Q: A phenylalanine on a helix, beside the edge of a β-sheet, marks this site on the target, a UspA domain-containing protein.

The target is: MKILLATDGSVHSKVAVEEVANRPFPVNTKVHIVSVYERMSLINALGPMGVSHEYSAEIDHNAFKAAEKITINAAKILHAKNPTLIVTTMVIEGSPKSAILKEAETFSADLIVVGSSGHGALEGFLLGSVSQAVALHAKCSVEIVRK

The starting minibinder is: HKKYKIDLDISKEKKIDKLTVSVLLVEIDEKGEEYPRRKETFEGNLEAVLELMKVFLPKDLYERVKPIAEEADKDFNEKEDDISTFKKQLDYKP

This is the structural model for those sequences.
């Protein structure tokens, strides 16, 4: 079985990681863990003080490191709970909606697992924009994990 | 005129037969600043790692990385240390 697990390190995405970790799956199930970060190019625009080229590179590198840590922590949870899972992690720069859908097709995923939302749930809707787009446009089954 | 490189990081924990291969795509701008763009990390025994790399890496990159990973795994198995690491940089044109 091939599972794409998308996580942004939010509370809801961590619940999704735990759900995959605790569920029994067929032997040799493959889990592809994906974290997507967006480039800070819009913040790199000149404000009143300006931002140096080296500082812009540092901000971009820190965003990458944060996404990397998210995937490492998720992989540790999966291995601790179910050592039979074959785990791959990916950090990619891009739009989360497009990147998750594209990677699911590349992986030929049977299932995409996402949390219900990142930060948008507090504003009166249960599903974040990423989980809505994935559910609407995915070519495979989608599991949206709630608390 | 953007340039790219691959930062390859290979490590092994012998006690649990866990090979880890990390493939980092780095963009280098005209001023020489480095930007990580994509990183894939594969874990498992050698056979599992090679199969996953074949799925996720471009074919030309896979053919370059495969023999490096195979040689590193062999070399790590011959060492006394439980945990070993190896790093290499490759020029890359996507």
């Amino acid at each position: 079985m091939k599972i794409l697990l998308a996580t942004d390190g939010s509370v809801h995405s961590k619940v999704a990681v735990e759900e995959v970790a605790n569920r029994p799956f067929p032997v040799n199930t493959k889990v592809h863990i994906v974290s997507v970060y967006e480039r800070m190019s819009l913040i790199n625009a000149l404000g009143p003080m300006g931002v140096s080229h080296e500082y812009s590179a540092e901000i971009d590198h820190n965003a990458f490191k944060a996404a990397e840590k998210i995937t490492i922590n998720a992989a540790k949870i999966l291995h601790a709970k179910n050592p039979t899972l074959i785990v791959t992690t990916m950090v990619i720069e891009g739009s989360p909606k497009s990147a998750i859908l594209k990677e699911a097709e590349t992986f030929s995923a049977d299932l995409i697992v996402v949390g219900s939302s990142g930060h948008g749930a507090l504003e009166g809707f249960l599903l974040g924009s990423v989980s809505q787009a994935v559910a609407l446009h995915a070519k495979c089954s989608v599991e949206i994990v709630r608390k | 005129h953007k340039k790219y490189k691959i930062d390859l990081d290979i490590s092994k924990e012998k006690k649990i037969d866990k090979l880890t291969v990390s493939v980092l795509l780095v963009e280098i701008d005209e001023k020489g600043e480095e930007y990580p763009r994509r990183k894939e990390t594969f874990e498992g025994n050698l056979e599992a790692v090679l199969e996953l790399m074949k799925v996720f890496l471009p074919k030309d990159l896979y053919e370059r990385v495969k023999p490096i990973a195979e040689e590193a795994d062999k070399d790590f198995n011959e060492k006394e240390d439980d945990i070993s690491t190896f790093k290499k940089q490759l020029d890359y044109k996507p």

How do they meet?

A: That phenylalanine, the target's F64, touches binder residues L24, P36 and K39. Next to it, the binder's third strand pairs through its backbone with the target's T89, V91 and E93. These structures and all effects on binding are computed predictions, not measurements.

Q: What does F56M do, in the binder's first helix?

A: Predicted binding is about the same, so F56 stays. Methionine rests against the target's H32 and F107 just as phenylalanine does, suggesting that this patch does not require an aromatic partner.

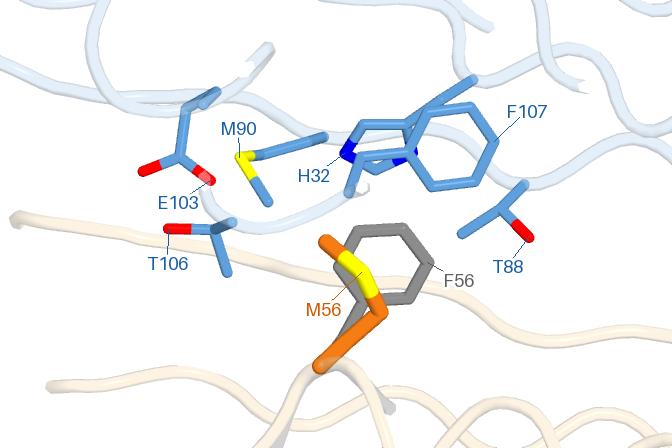
F56M, with the old side chain gray, the new one orange, and target residues including H32 and F107 blue. The close-ups each come from a single predicted structure, whose polar contacts are dashed; some don't hold up in repeat predictions, and the text doesn't count them.

Q: And R37N, in the third strand?

A: It is predicted to bind more weakly and is dropped. Arginine forms a salt bridge with the target's D60, despite lying near the target's positive R39. Asparagine is short and neutral, so it probably loses that bridge, although this variant cannot be placed reliably.

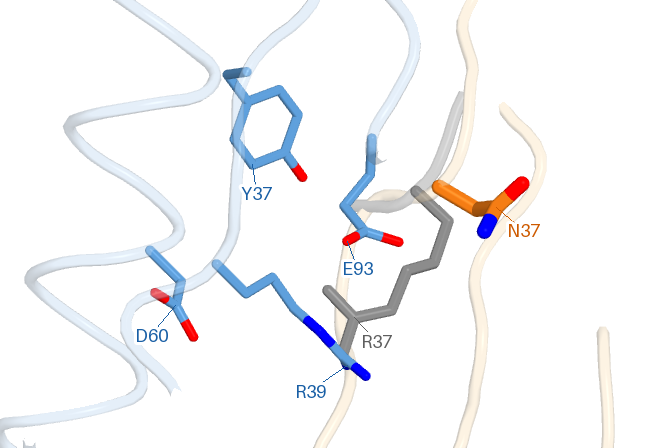
R37N beside target residues Y37, R39, D60 and E93.

Q: What about F56L?

A: This variant is predicted to bind more tightly and becomes the best design so far. Leucine keeps the target's H32 and F107 and adds T88. Binder L52 also reaches the target's T88, and binder R38 meets the target's I92. A compact hydrophobic side chain may let the helix settle better against the sheet.

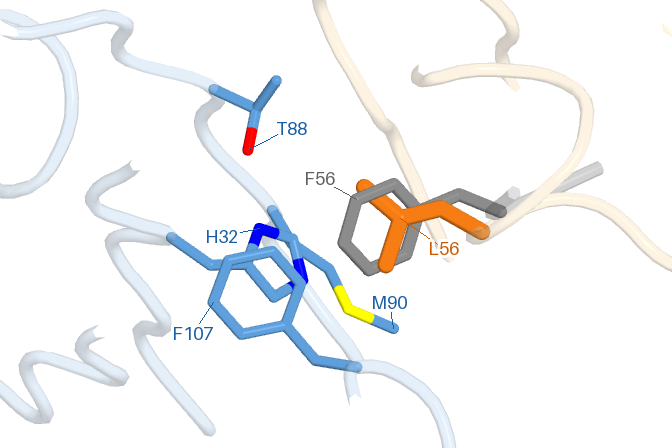
F56L with target residues H32, T88, M90 and F107.

Q: How does E33A, in the third strand, fare together with L56F?

A: The pair is predicted to bind more weakly, so E33 and L56 remain. Glutamate lies against the target's A57, which alanine only grazes. Undoing the leucine substitution could account for the loss, but the effects are not separated here. Phenylalanine now touches the same target residues as leucine, T88 included, so that contact alone cannot explain leucine's advantage.

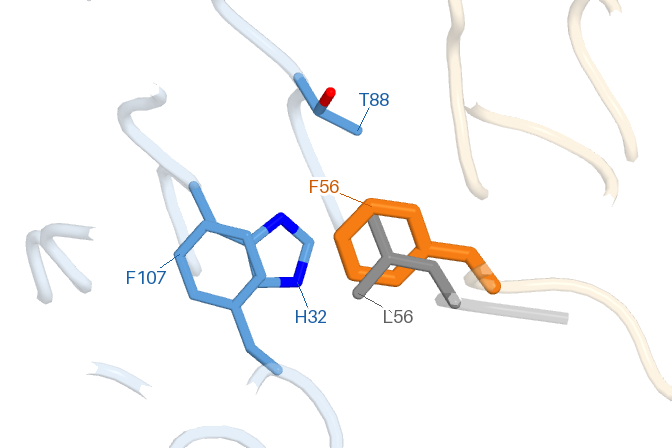
L56F against target residues H32, T88 and F107.

Q: What happens with A48I, in the first helix?

A: Predicted binding is far weaker, and alanine stays. A48 has no consistent contact with the target, and the variant has no dependable docked arrangement. The larger, branched side chain may crowd its present neighbors, but the contacts give no explanation.

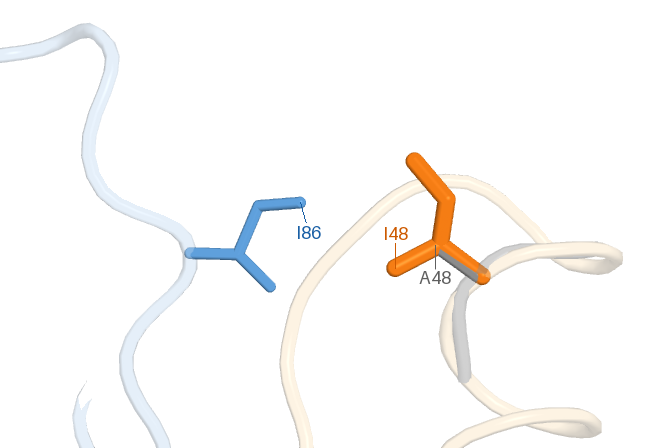
A48I, laid onto the earlier design's pose, near target residue I86.

Q: And K39T, in the third strand?

A: It is predicted to bind far more weakly and is set aside. Lysine lies along the target's F64 and forms a salt bridge with its E68. Threonine still touches F64 and keeps the backbone hydrogen bond to the target's V91, but no longer reaches E68. Either length or charge could matter.

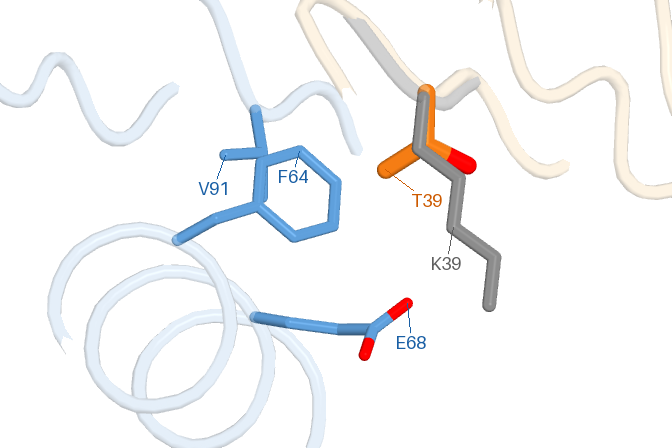
K39T among target residues F64, E68 and V91.

Q: What about its neighbor, with E40N?

A: Tighter binding is predicted, and N40 joins L56 in the best design so far. Both side chains rest on the target's M90, but glutamate puts a negative charge near the target's E103. The neutral amide plausibly relieves that repulsion, outweighing a lost contact between binder F42 and target T88.

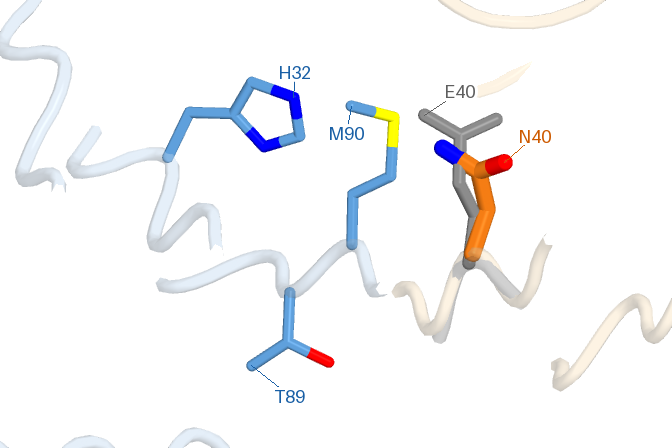
E40N with target residues H32, T89 and M90.

Q: What comes of combining E27Y, in the second strand, with L56N?

A: The variant is predicted to bind far more weakly, and neither substitution is kept. Beforehand, E27 only brushes the target's R39, while L56 sits against the target's H32, T88 and F107. Afterward, the binder's placement is uncertain. A polar amide may suit that patch poorly, but the tyrosine could also be responsible.

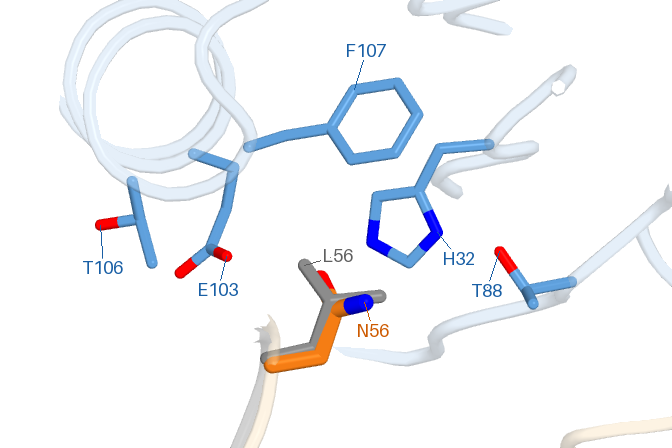
L56N near target residues including H32, T88 and F107.

Q: How does A48I fare with N40 present?

A: Again it is predicted to bind far more weakly and is dropped. As before, an alanine with no lasting target contact gives way to isoleucine, and no trustworthy complex emerges. N40 evidently does not help accommodate it.

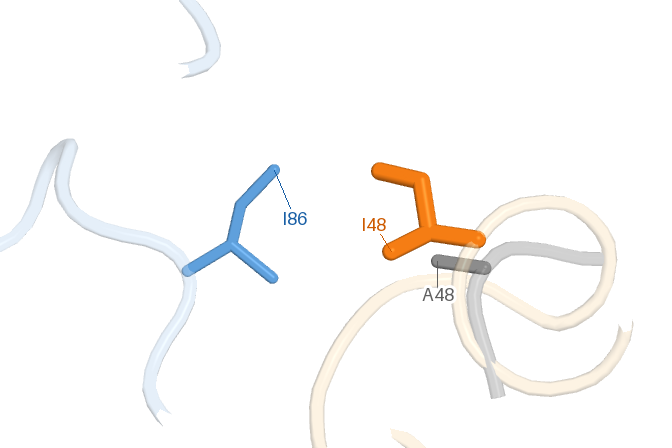
A48I beside target residue I86.

Q: What does R37F do?

A: Far weaker binding is predicted, so arginine remains. R37 bridges to the target's D60 and meets the target's E93 through both packing and a backbone hydrogen bond. The variant has no reliable placement, but phenylalanine cannot supply a salt bridge. Taken with R37N, this suggests that the position needs a long, positive side chain.

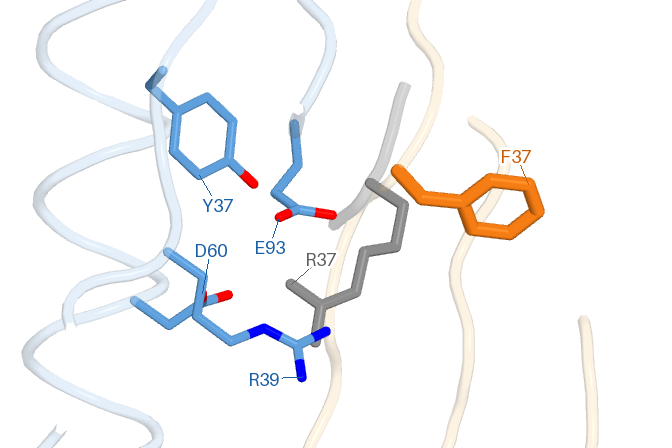
R37F, overlaid on the earlier design's pose, with target residues Y37, R39, D60 and E93.

Q: And R37N together with K39F?

A: This pair is predicted to bind far more weakly and is not carried forward. It removes the binder's salt-bridge partners for the target's D60 and E68, and leaves the docking unresolved. Since R37N is already unfavorable alone, the share due to K39F is unclear.

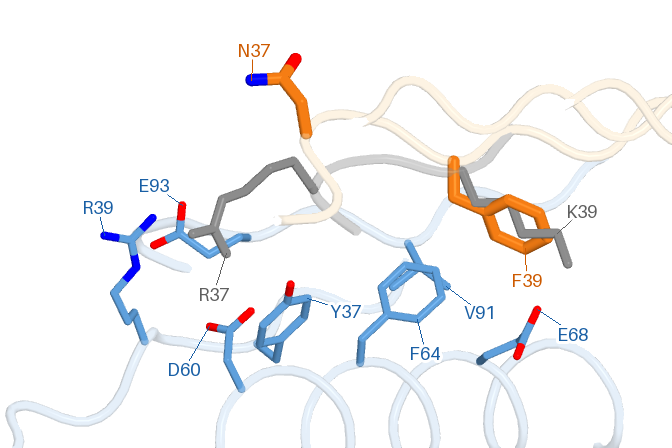
R37N and K39F, laid onto the earlier design's pose, with target residues including D60, F64 and E68.

Q: What about R38H, between those positions?

A: Predicted binding becomes far weaker, and R38 stays. Arginine spans the target's M90 and I92, whereas histidine touches only I92. A long, flexible side chain may cover this hydrophobic stretch better than a short ring.

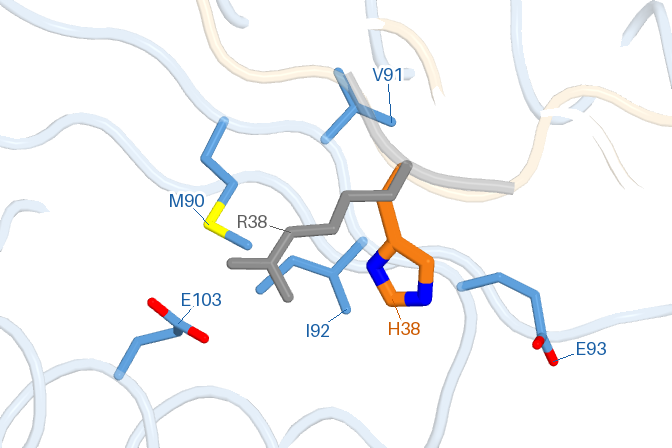
R38H with target residues including M90, I92 and E103.

Q: How do E33K and P36N, both in the third strand, fare together?

A: The variant is predicted to bind more weakly, so both are dropped. E33 touches the target's A57, whereas lysine sits near the target's like-charged R39. P36 rests on the target's H61 and F64, with a backbone hydrogen bond to its Y37; asparagine trades these for one to its E93. Binder Y35 also loses the target's A57 and D60. New contacts from binder E34 and R37 apparently do not compensate, and neither substitution can be singled out.

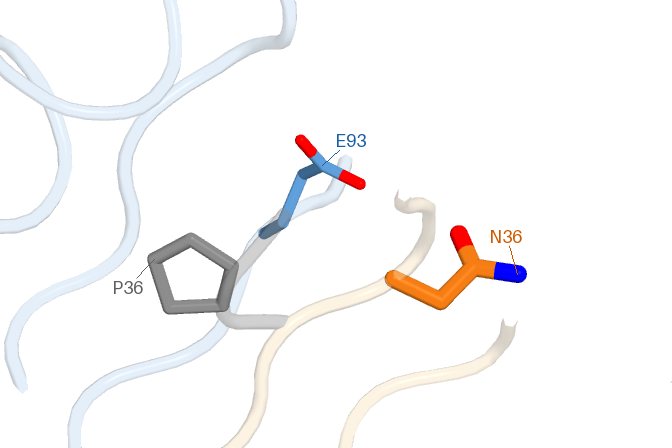
P36N near target residue E93, with the old binder laid onto the new pose.

Q: What about A48I with L52D, a helical turn away?

A: Together they are predicted to bind more tightly, and both enter the best design so far. L52 lies against the target's K30 and T88; aspartate keeps T88 and forms a salt bridge with K30. I48 only skims the target's I86. Given how A48I fares alone, the new charge pair is a likely contributor, and the smaller aspartate may make room for isoleucine. Without L52D alone, it is unknown whether I48 helps.

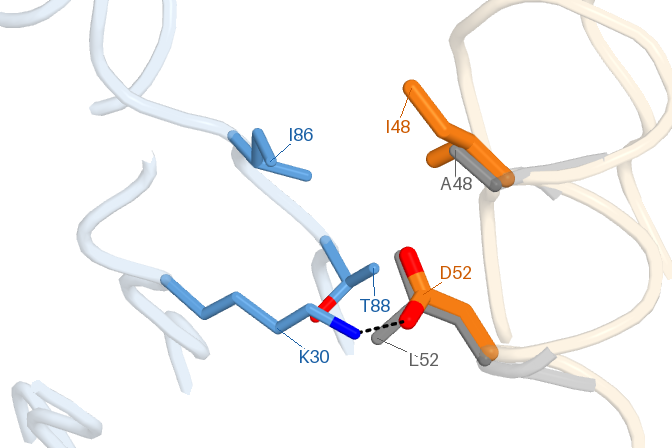
A48I and L52D with target residues K30, I86 and T88.

Q: What does K39L do?

A: Predicted binding is essentially unchanged, and lysine stays. Leucine gives up the salt bridge, and some contacts elsewhere lapse, yet it still touches the target's F64 and E68 and keeps the backbone bond to V91. Set beside K39T, this suggests that reaching across F64 and E68 matters more than charge.

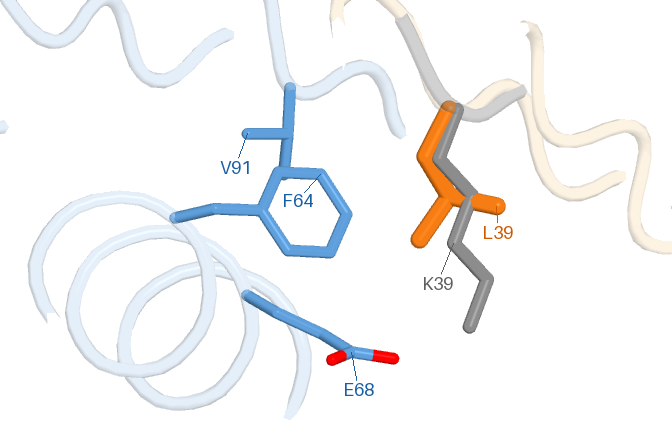
K39L among target residues F64, E68 and V91.

Q: And R38Q?

A: It is predicted to bind far more weakly, so arginine is retained. The binder shifts, and position 38 leaves the target's I92 for its A121 and F125. Binder N40 loses target M90, and binder E51 loses its salt bridge to target K30. Together with R38H, this suggests that arginine helps hold the strand in place.

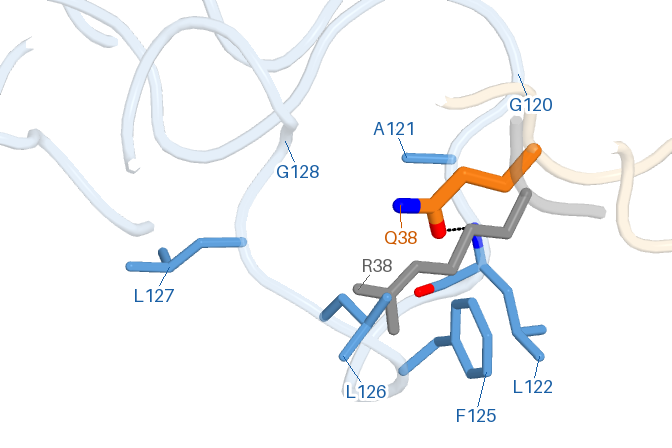
R38Q near target residues including A121 and F125, with the old binder laid onto the new pose.

Q: Which design ranks highest overall?

A: The one carrying E40N, A48I, L52D and F56L. It is predicted to bind far more tightly than the start, with a confidently modelled interface.

Its sequence is: HKKYKIDLDISKEKKIDKLTVSVLLVEIDEKGEEYPRRKNTFEGNLEIVLEDMKVLLPKDLYERVKPIAEEADKDFNEKEDDISTFKKQLDYKP

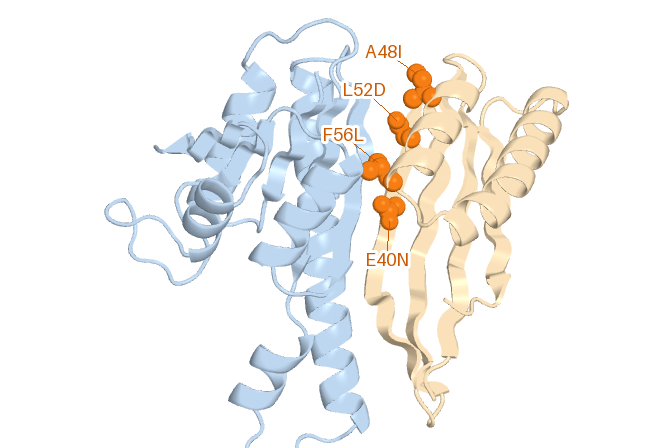
The whole final complex, with the target pale blue, the binder pale orange and the side chains that differ from the start as orange spheres.

Q: What does this target want from a binder?

A: The predictions favor a strand paired with the target's T89, V91 and E93, with packing around its F64. On that binder strand, they favor arginine at 37 for the target's D60, arginine at 38 over its I92, lysine or leucine at 39 across its F64 and E68, and neutral asparagine at 40 on its M90. On the binder's helix, they favor leucine at 56 against the target's H32 and F107, and aspartate at 52, accompanied by I48, facing its K30. They disfavor replacing either arginine, shortening 39 to threonine, placing a negative charge at 40, and introducing I48 while L52 remains.